Researcher: The target is an Hpt domain-containing protein from Flavobacterium: MAIHYNLAKVYAISDDDKDFVLQIVKLFVEEVPLDVKQIKEGINAKDYDHAYGYAHKINPTLSLLGMEAAHDEILQIEQWAKKQRQEKRN

The starting binder is this 92-residue minibinder: MDDDDDDEDEFNIKLIKFLIDVYLFIDDIIDDEKKDGDEPEEFIKFFEKMEKILFELAASIVKGVPPDKLKELEGKMNKDELEVFKKALASA

This is the structural model for those sequences.
Amino acid sequence: MAIHYNLAKVYAISDDDKDFVLQIVKLFVEEVPLDVKQIKEGINAKDYDHAYGYAHKINPTLSLLGMEAAHDEILQIEQWAKKQRQEKRN
Amino acid sequence: MDDDDDDEDEFNIKLIKFLIDVYLFIDDIIDDEKKDGDEPEEFIKFFEKMEKILFELAASIVKGVPPDKLKELEGKMNKDELEVFKKALASA
């Protein structure tokens, strides 16, 4: 089975406190569908500031949870939206 | 020229893959809790609900993407991602 995350960092920080780790995960997963909908709405409306802001919000948590594949996709979205935001302002 | 549809498709395929990777993350959490966890059943039910929400969101985005872009996305997926993606295709 492939492993789709790596919680070693969070467990190390929490001194193996599983309840703490699961609460971090719970908060994250509650926010993800809402944040993705905001990114999609921003892209559809060409509001790249909005899309960037939500992609940027998600980014550090994915790194913390060791979700490298998901992190890579969000990072690409974040960086592309940042470039479009700069180009559209001129 | 309105080439913005091409840009939207590129974002949509990235969002699909992202959602599938979060789905797989939650699925791993559920499996670990069922195996060795002592959390209440409502805690597991919460993750099962979120997993379903993420899957349905991914499937809804899949409906709006041209087949050639979906085929391109398919080529970038690992085995586990592809299994979920194929379910989303069938659901869309």

Where do they meet?

Modeller: The binder's first helix lies along a largely nonpolar stretch of the target, from H4 and Y5 past V32, V36 and A70 to I77 and W80. Its second helix covers target V29 and P33. All structures and binding outcomes here are computed predictions, not measurements.

Researcher: Round one mutates the binder with V22→M, F46→N and I53→L. On the target, V22 touches V32 and M67, F46 covers K26, V29 and E30, and I53 meets P33.

Modeller: It is a large predicted loss, so the baseline stays. M22 reaches target F28 and L62, L53 keeps P33, and N46 only grazes the surface. Crowding by methionine or the missing ring could be responsible.

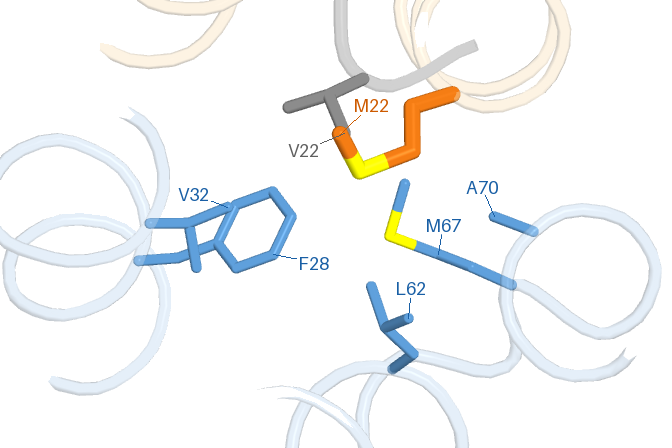
V22→M near target F28, V32 and M67, with the old side chain gray, the new one orange and target residues blue. Only one of the repeated predictions is pictured each time, with dashes for its possible hydrogen bonds; a bond that most other predictions lack is treated as absent in the text.

Researcher: What about M50→N? The methionine rests on target V29 and P33.

Modeller: That is expected to enhance affinity, and it becomes the baseline. N50 keeps V29, while binder V22 picks up target F28 and binder F25 picks up L65. A shorter side chain may let the helices settle better.

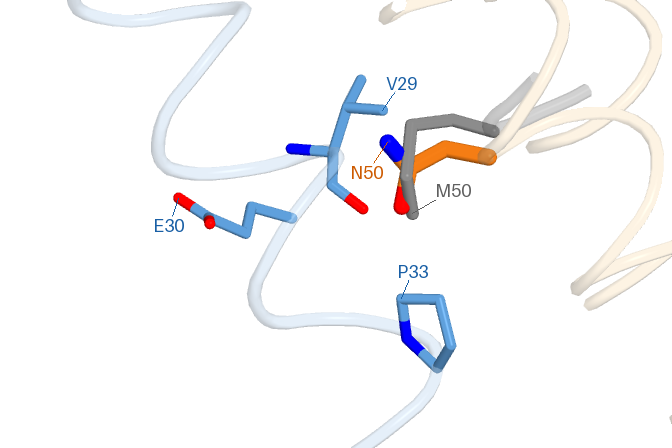
M50→N beside target V29, E30 and P33.

Researcher: Next come F25→Y, L54→V and L57→T. F25 sits among target Y5, V25, F28, L65 and M67, L54 touches P33, and L57 touches V36 and K37.

Modeller: This is a poorer predicted binder. Y25 hydrogen-bonds to the target's L65 backbone but retains only M67 of its packing partners, and T57 loses V36. A hydroxyl may suit that greasy pocket badly, though the mutations aren't separated.

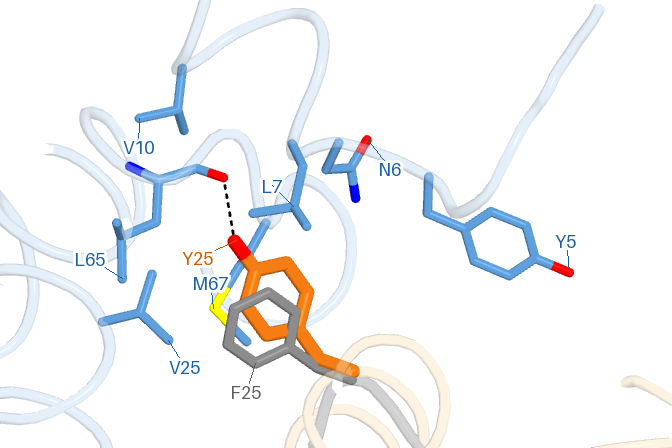
F25→Y among target Y5, V25, L65 and M67.

Researcher: And E8→L, D21→N and L54→I? E8 brushes target I43, D21 brushes A69 and A70, and L54 meets P33.

Modeller: Predicted affinity is about the same, so none is kept. N21 settles on target A70 and I54 adds V32, while L8 stays peripheral.

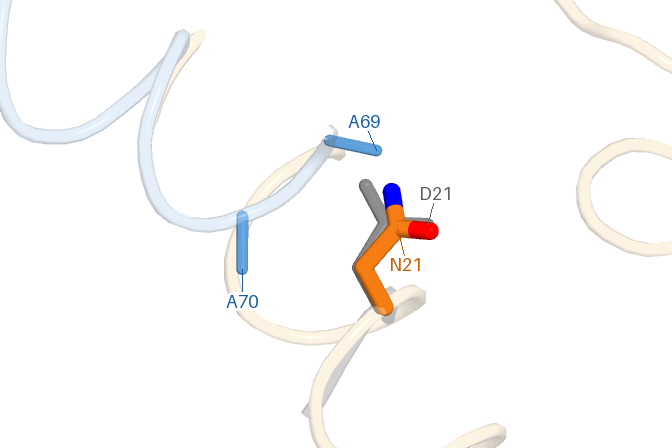
D21→N beside target A69 and A70.

Researcher: Now D7→E, D21→L and F46→L. D7 lies on target W80, D21 skims the two alanines, and F46 spans K26, V29 and E30.

Modeller: A predicted gain, and all three enter the baseline. L21 packs against target A69 and A70, L46 keeps K26 and E30, and E7 makes little contact. Replacing a charge with leucine over small nonpolar residues plausibly helps.

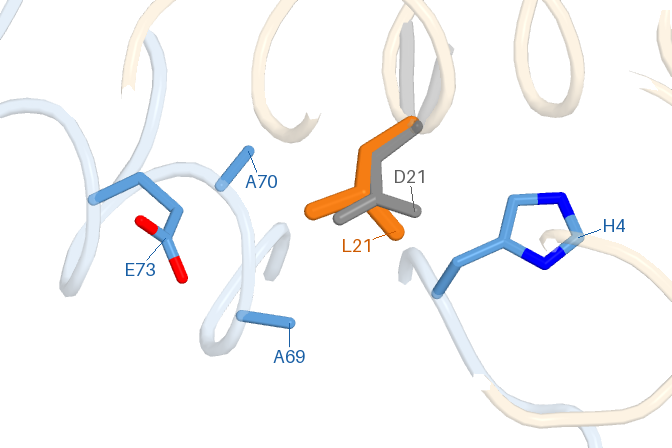
D21→L near target H4, A69, A70 and E73.

Researcher: What of E8→A, E10→H and L57→F? E8 hardly reaches the target, E10 leans on its W80, and L57 on its V36 and K37.

Modeller: No real change is predicted. H10 keeps target W80 and F57 adds K40, but the baseline stands.

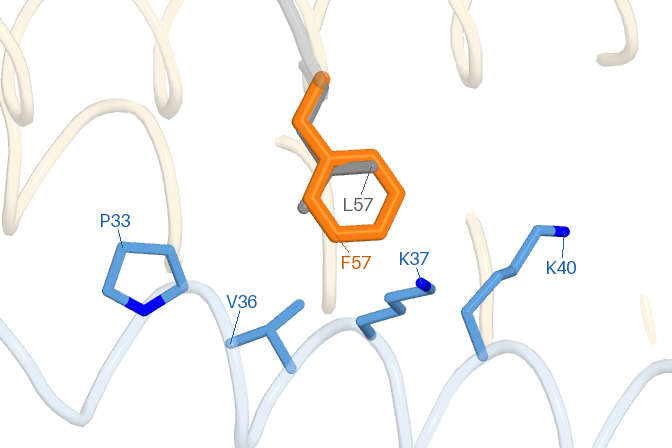
L57→F beside target V36, K37 and K40.

Researcher: Then E8→D, L19→E and F47→Q. E8 is marginal, L19 touches target V36, and F47 covers V25, K26 and V29.

Modeller: The set is predicted to weaken binding. D8 forms a salt bridge with target K46, but E19 barely holds V36 and Q47 loses steady contact. Putting polar groups against valines probably costs more than the bridge returns.

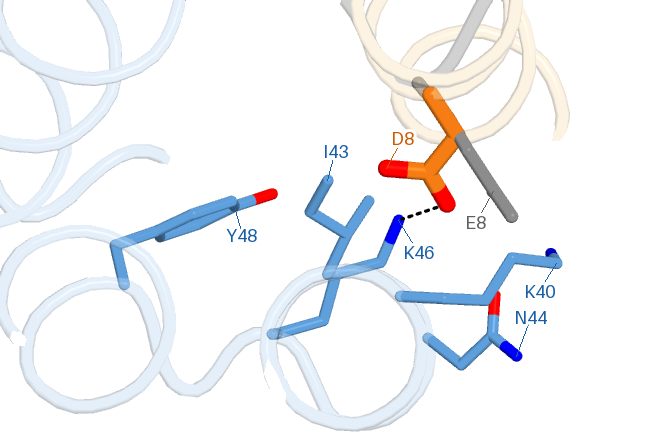
E8→D near target I43, N44 and K46.

Researcher: How about E7→M, E10→M and L57→N? E7 grazes target Y48 and Q84, E10 meets W80, and L57 meets V36 and K37.

Modeller: Expected affinity holds level, and the baseline stays. M7 rests on target Q84 and M10 on W80. N57 almost leaves the interface, suggesting that this position contributes little.

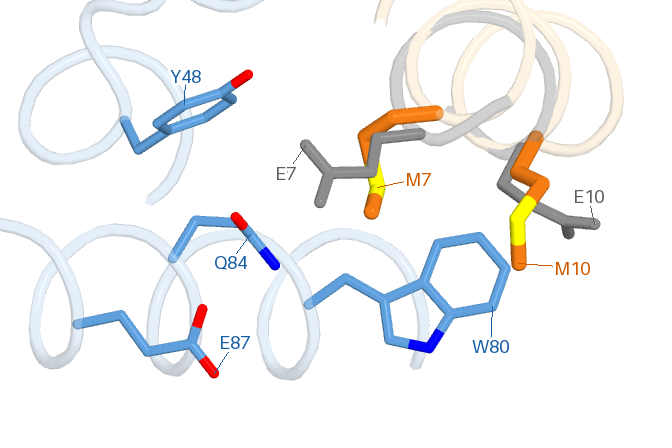
E7→M and E10→M near target Y48, W80 and Q84.

Researcher: Next are K17→R, D28→L and E39→Q. K17 pairs with target E73, D28 hydrogen-bonds to H4 and touches Y5, and E39 lies on L22 near the like-charged D19.

Modeller: The prediction is essentially unchanged, so these are dropped. R17 preserves the salt bridge, L28 trades a hydrogen bond for packing, and Q39 removes the charge conflict without evident net benefit.

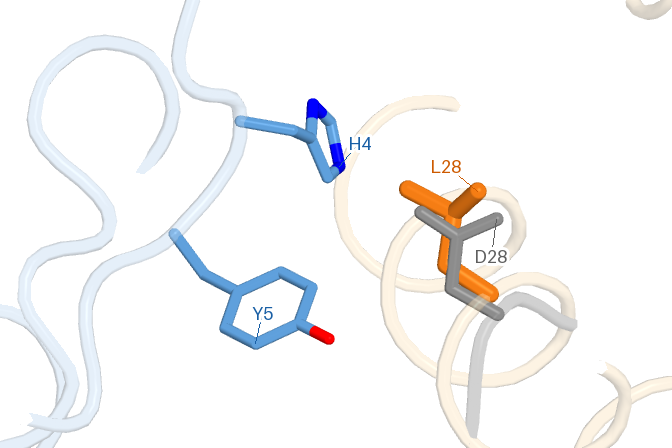
D28→L beside target H4 and Y5.

Researcher: And I26→E, E39→K and F47→W? I26 touches target V29, E39 touches L22, and F47 touches V25, K26 and V29.

Modeller: Together they are expected to reduce affinity. E26 puts a charge against target V29, K39 loses contact, and W47 exchanges K26 for L22. The charge on valine is a likely cost, although the bulkier ring may contribute.

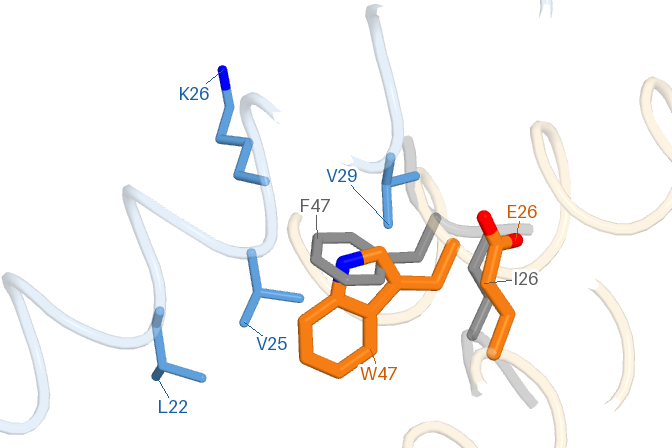
F47→W and I26→E near target L22, V25, K26 and V29.

Researcher: What does L15→P do? The leucine nestles among target I39, K40 and I77.

Modeller: It gives a predicted loss. P15 only skims target V36 and I77, and binder N12 loses its hydrogen bond to target K40. Proline removes packing and probably distorts the helix, since it lacks a backbone amide hydrogen.

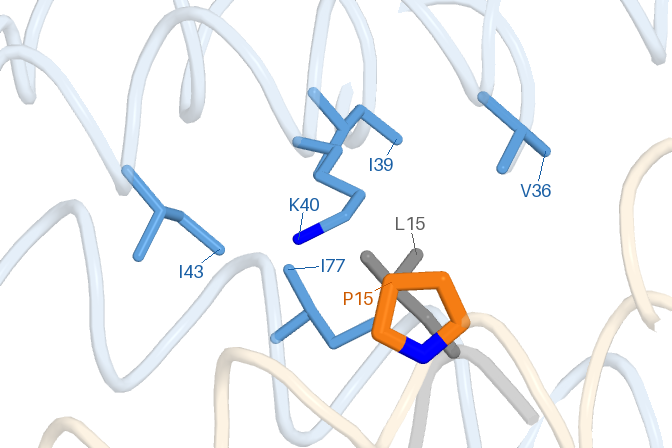
L15→P near target V36, I39, K40 and I77.

Researcher: Now K14→H, L21→N and E51→Q. K14 bonds to target E73 and Q76 and touches I77, L21 covers A69 and A70, and E51 has no steady partner.

Modeller: Predicted binding barely moves, and nothing carries forward. H14 hydrogen-bonds to target E73 and still touches Q76 and I77, while N21 keeps both alanines.

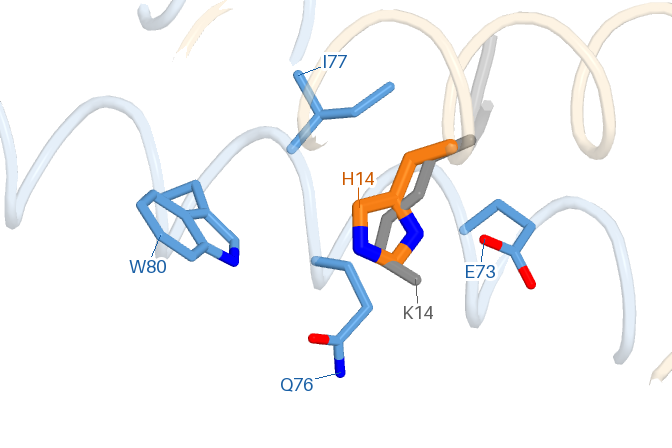
K14→H near target E73, Q76, I77 and W80.

Researcher: And L21→N alone, at that same pair of target alanines?

Modeller: That is a poorer predicted binder. N21 now holds only target A70, which supports a preference for nonpolar cover here. The previous round's other mutations may have compensated.

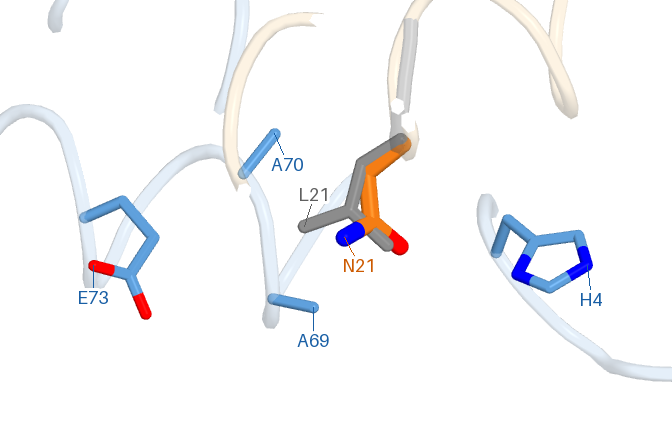
L21→N near target H4, A69, A70 and E73.

Researcher: What about D4→E? The baseline's D4 has no stable target contact.

Modeller: It is predicted to be neutral and isn't retained. E4 reaches target K46, but an exposed salt bridge competes with water and probably adds little.

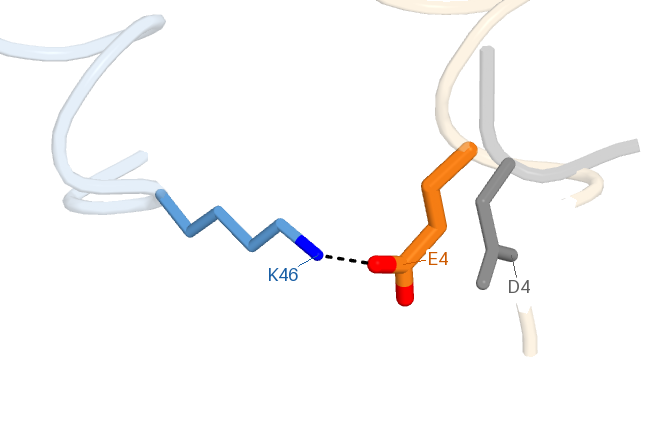
D4→E beside target K46.

Researcher: Then L21→Y, again replacing the leucine over target A69 and A70?

Modeller: Expected affinity is similar, so leucine stays. Y21 covers both alanines and extends to target H4 and E73. The ring seems an adequate substitute, though two binder hydrogen bonds to H4 disappear and only one replaces them.

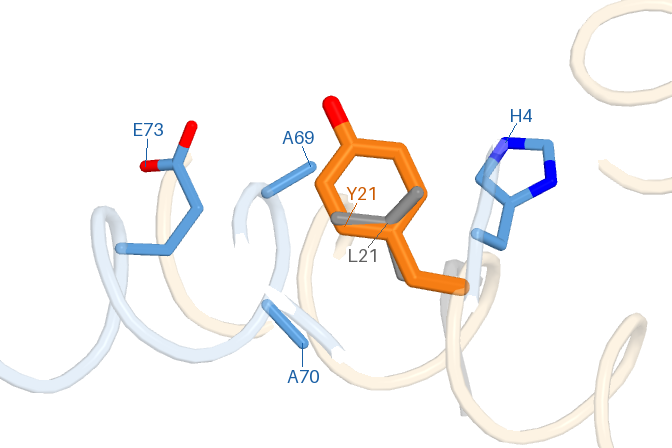
L21→Y near target H4, A69, A70 and E73.

Researcher: Next, L19→A, F25→I and L57→I. L19 meets target V36, F25 fills the pocket by F28 and M67, and L57 meets V36 and K37.

Modeller: Neither a gain nor a loss is predicted, and the baseline holds. A19 loses contact, I25 touches just target H4 and M67, and I57 shifts toward P33. The contacts don't explain why so much lost packing is tolerated.

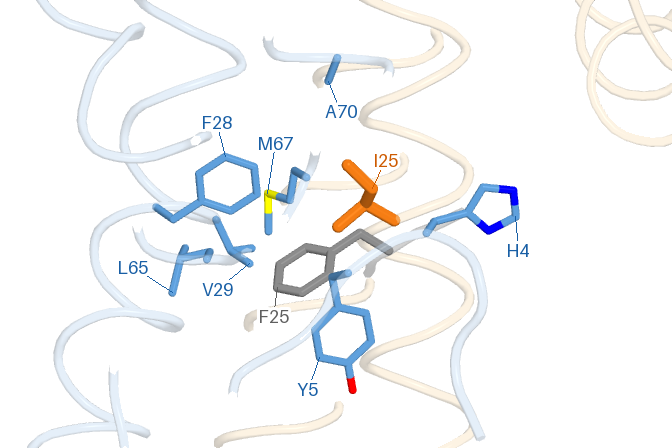
F25→I near target H4, Y5, F28 and M67.

Researcher: How do K14→Y, E39→P and L54→V fare? K14 engages target E73, Q76 and I77, E39 touches L22, and L54 touches V32 and P33.

Modeller: They leave predicted affinity about level and are set aside. Y14 gives up the salt bridge and reaches target W80, while P39 and V54 shed contacts. These effects might cancel.

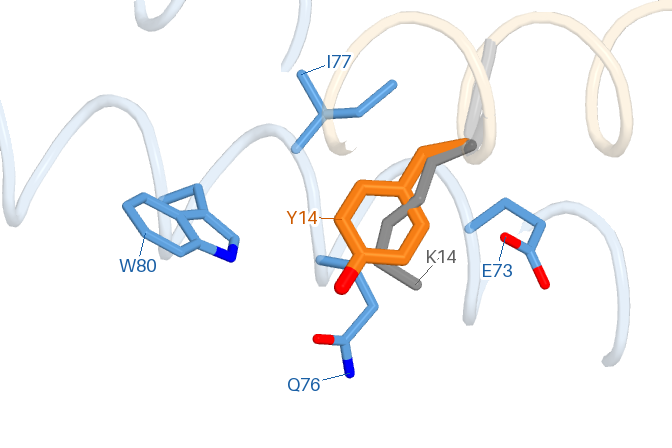
K14→Y near target E73, Q76, I77 and W80.

Researcher: And K17→H, where the lysine forms a salt bridge with target E73?

Modeller: No appreciable shift is expected, so lysine remains. H17 hydrogen-bonds to E73, which apparently serves about as well.

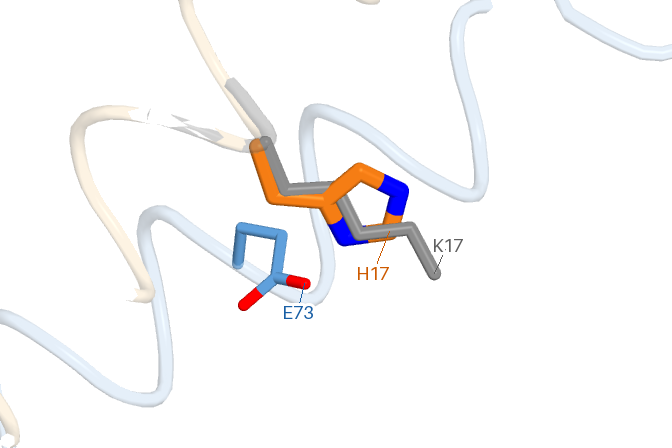
K17→H beside target E73.

Researcher: What about D4→E, K14→F and K17→R? D4 has no steady partner, K14 engages target E73, Q76 and I77, and K17 pairs with E73.

Modeller: This is predicted to strengthen binding and becomes the baseline. F14 packs on target Q76, I77 and W80, and E4 grazes K46. R17 keeps the bridge to E73, and binder K76 adds another. The ring is a plausible contributor, but it is never tested alone, and the set containing Y14 brings no predicted gain.

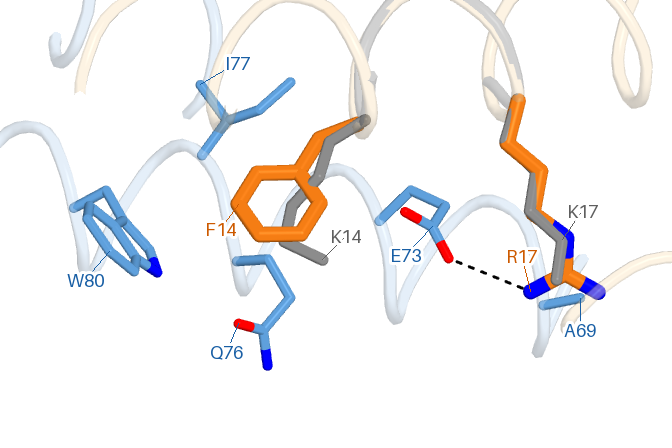
K14→F and K17→R near target E73, Q76, I77 and W80.

Researcher: Which design comes out best?

Modeller: That last one, a far better predicted binder than the start, with a confidently modelled interface. It carries D4→E, D7→E, K14→F, K17→R, D21→L, F46→L and M50→N: MDDEDDEEDEFNIFLIRFLILVYLFIDDIIDDEKKDGDEPEEFIKLFEKNEKILFELAASIVKGVPPDKLKELEGKMNKDELEVFKKALASA

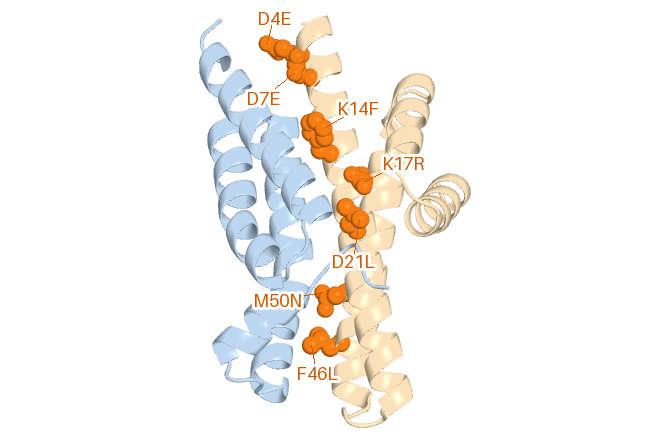
The final complex, with the target pale blue, the binder pale orange and side chains that differ from the start as orange spheres.

Researcher: So what does this target want from a binder?

Modeller: The predictions favor a nonpolar face on the first helix. Binder F11, F14 and L15 surround target I77, and F18 sits among target V32, I58, L62 and I74, although neither F11 nor F18 is varied. Binder position 21 prefers leucine or tyrosine over the target's alanines, and position 17 suits a positive or hydrogen-bonding partner for target E73. Binder F25, I26 and F47 cover the patch around target V25 and V29, while position 50 does better with asparagine than methionine.

The predictions argue against proline at binder position 15 and, less directly, against polar groups at 19, 25, 26 and 47. Extra salt bridges at the rim and changes at position 57 appear to offer little.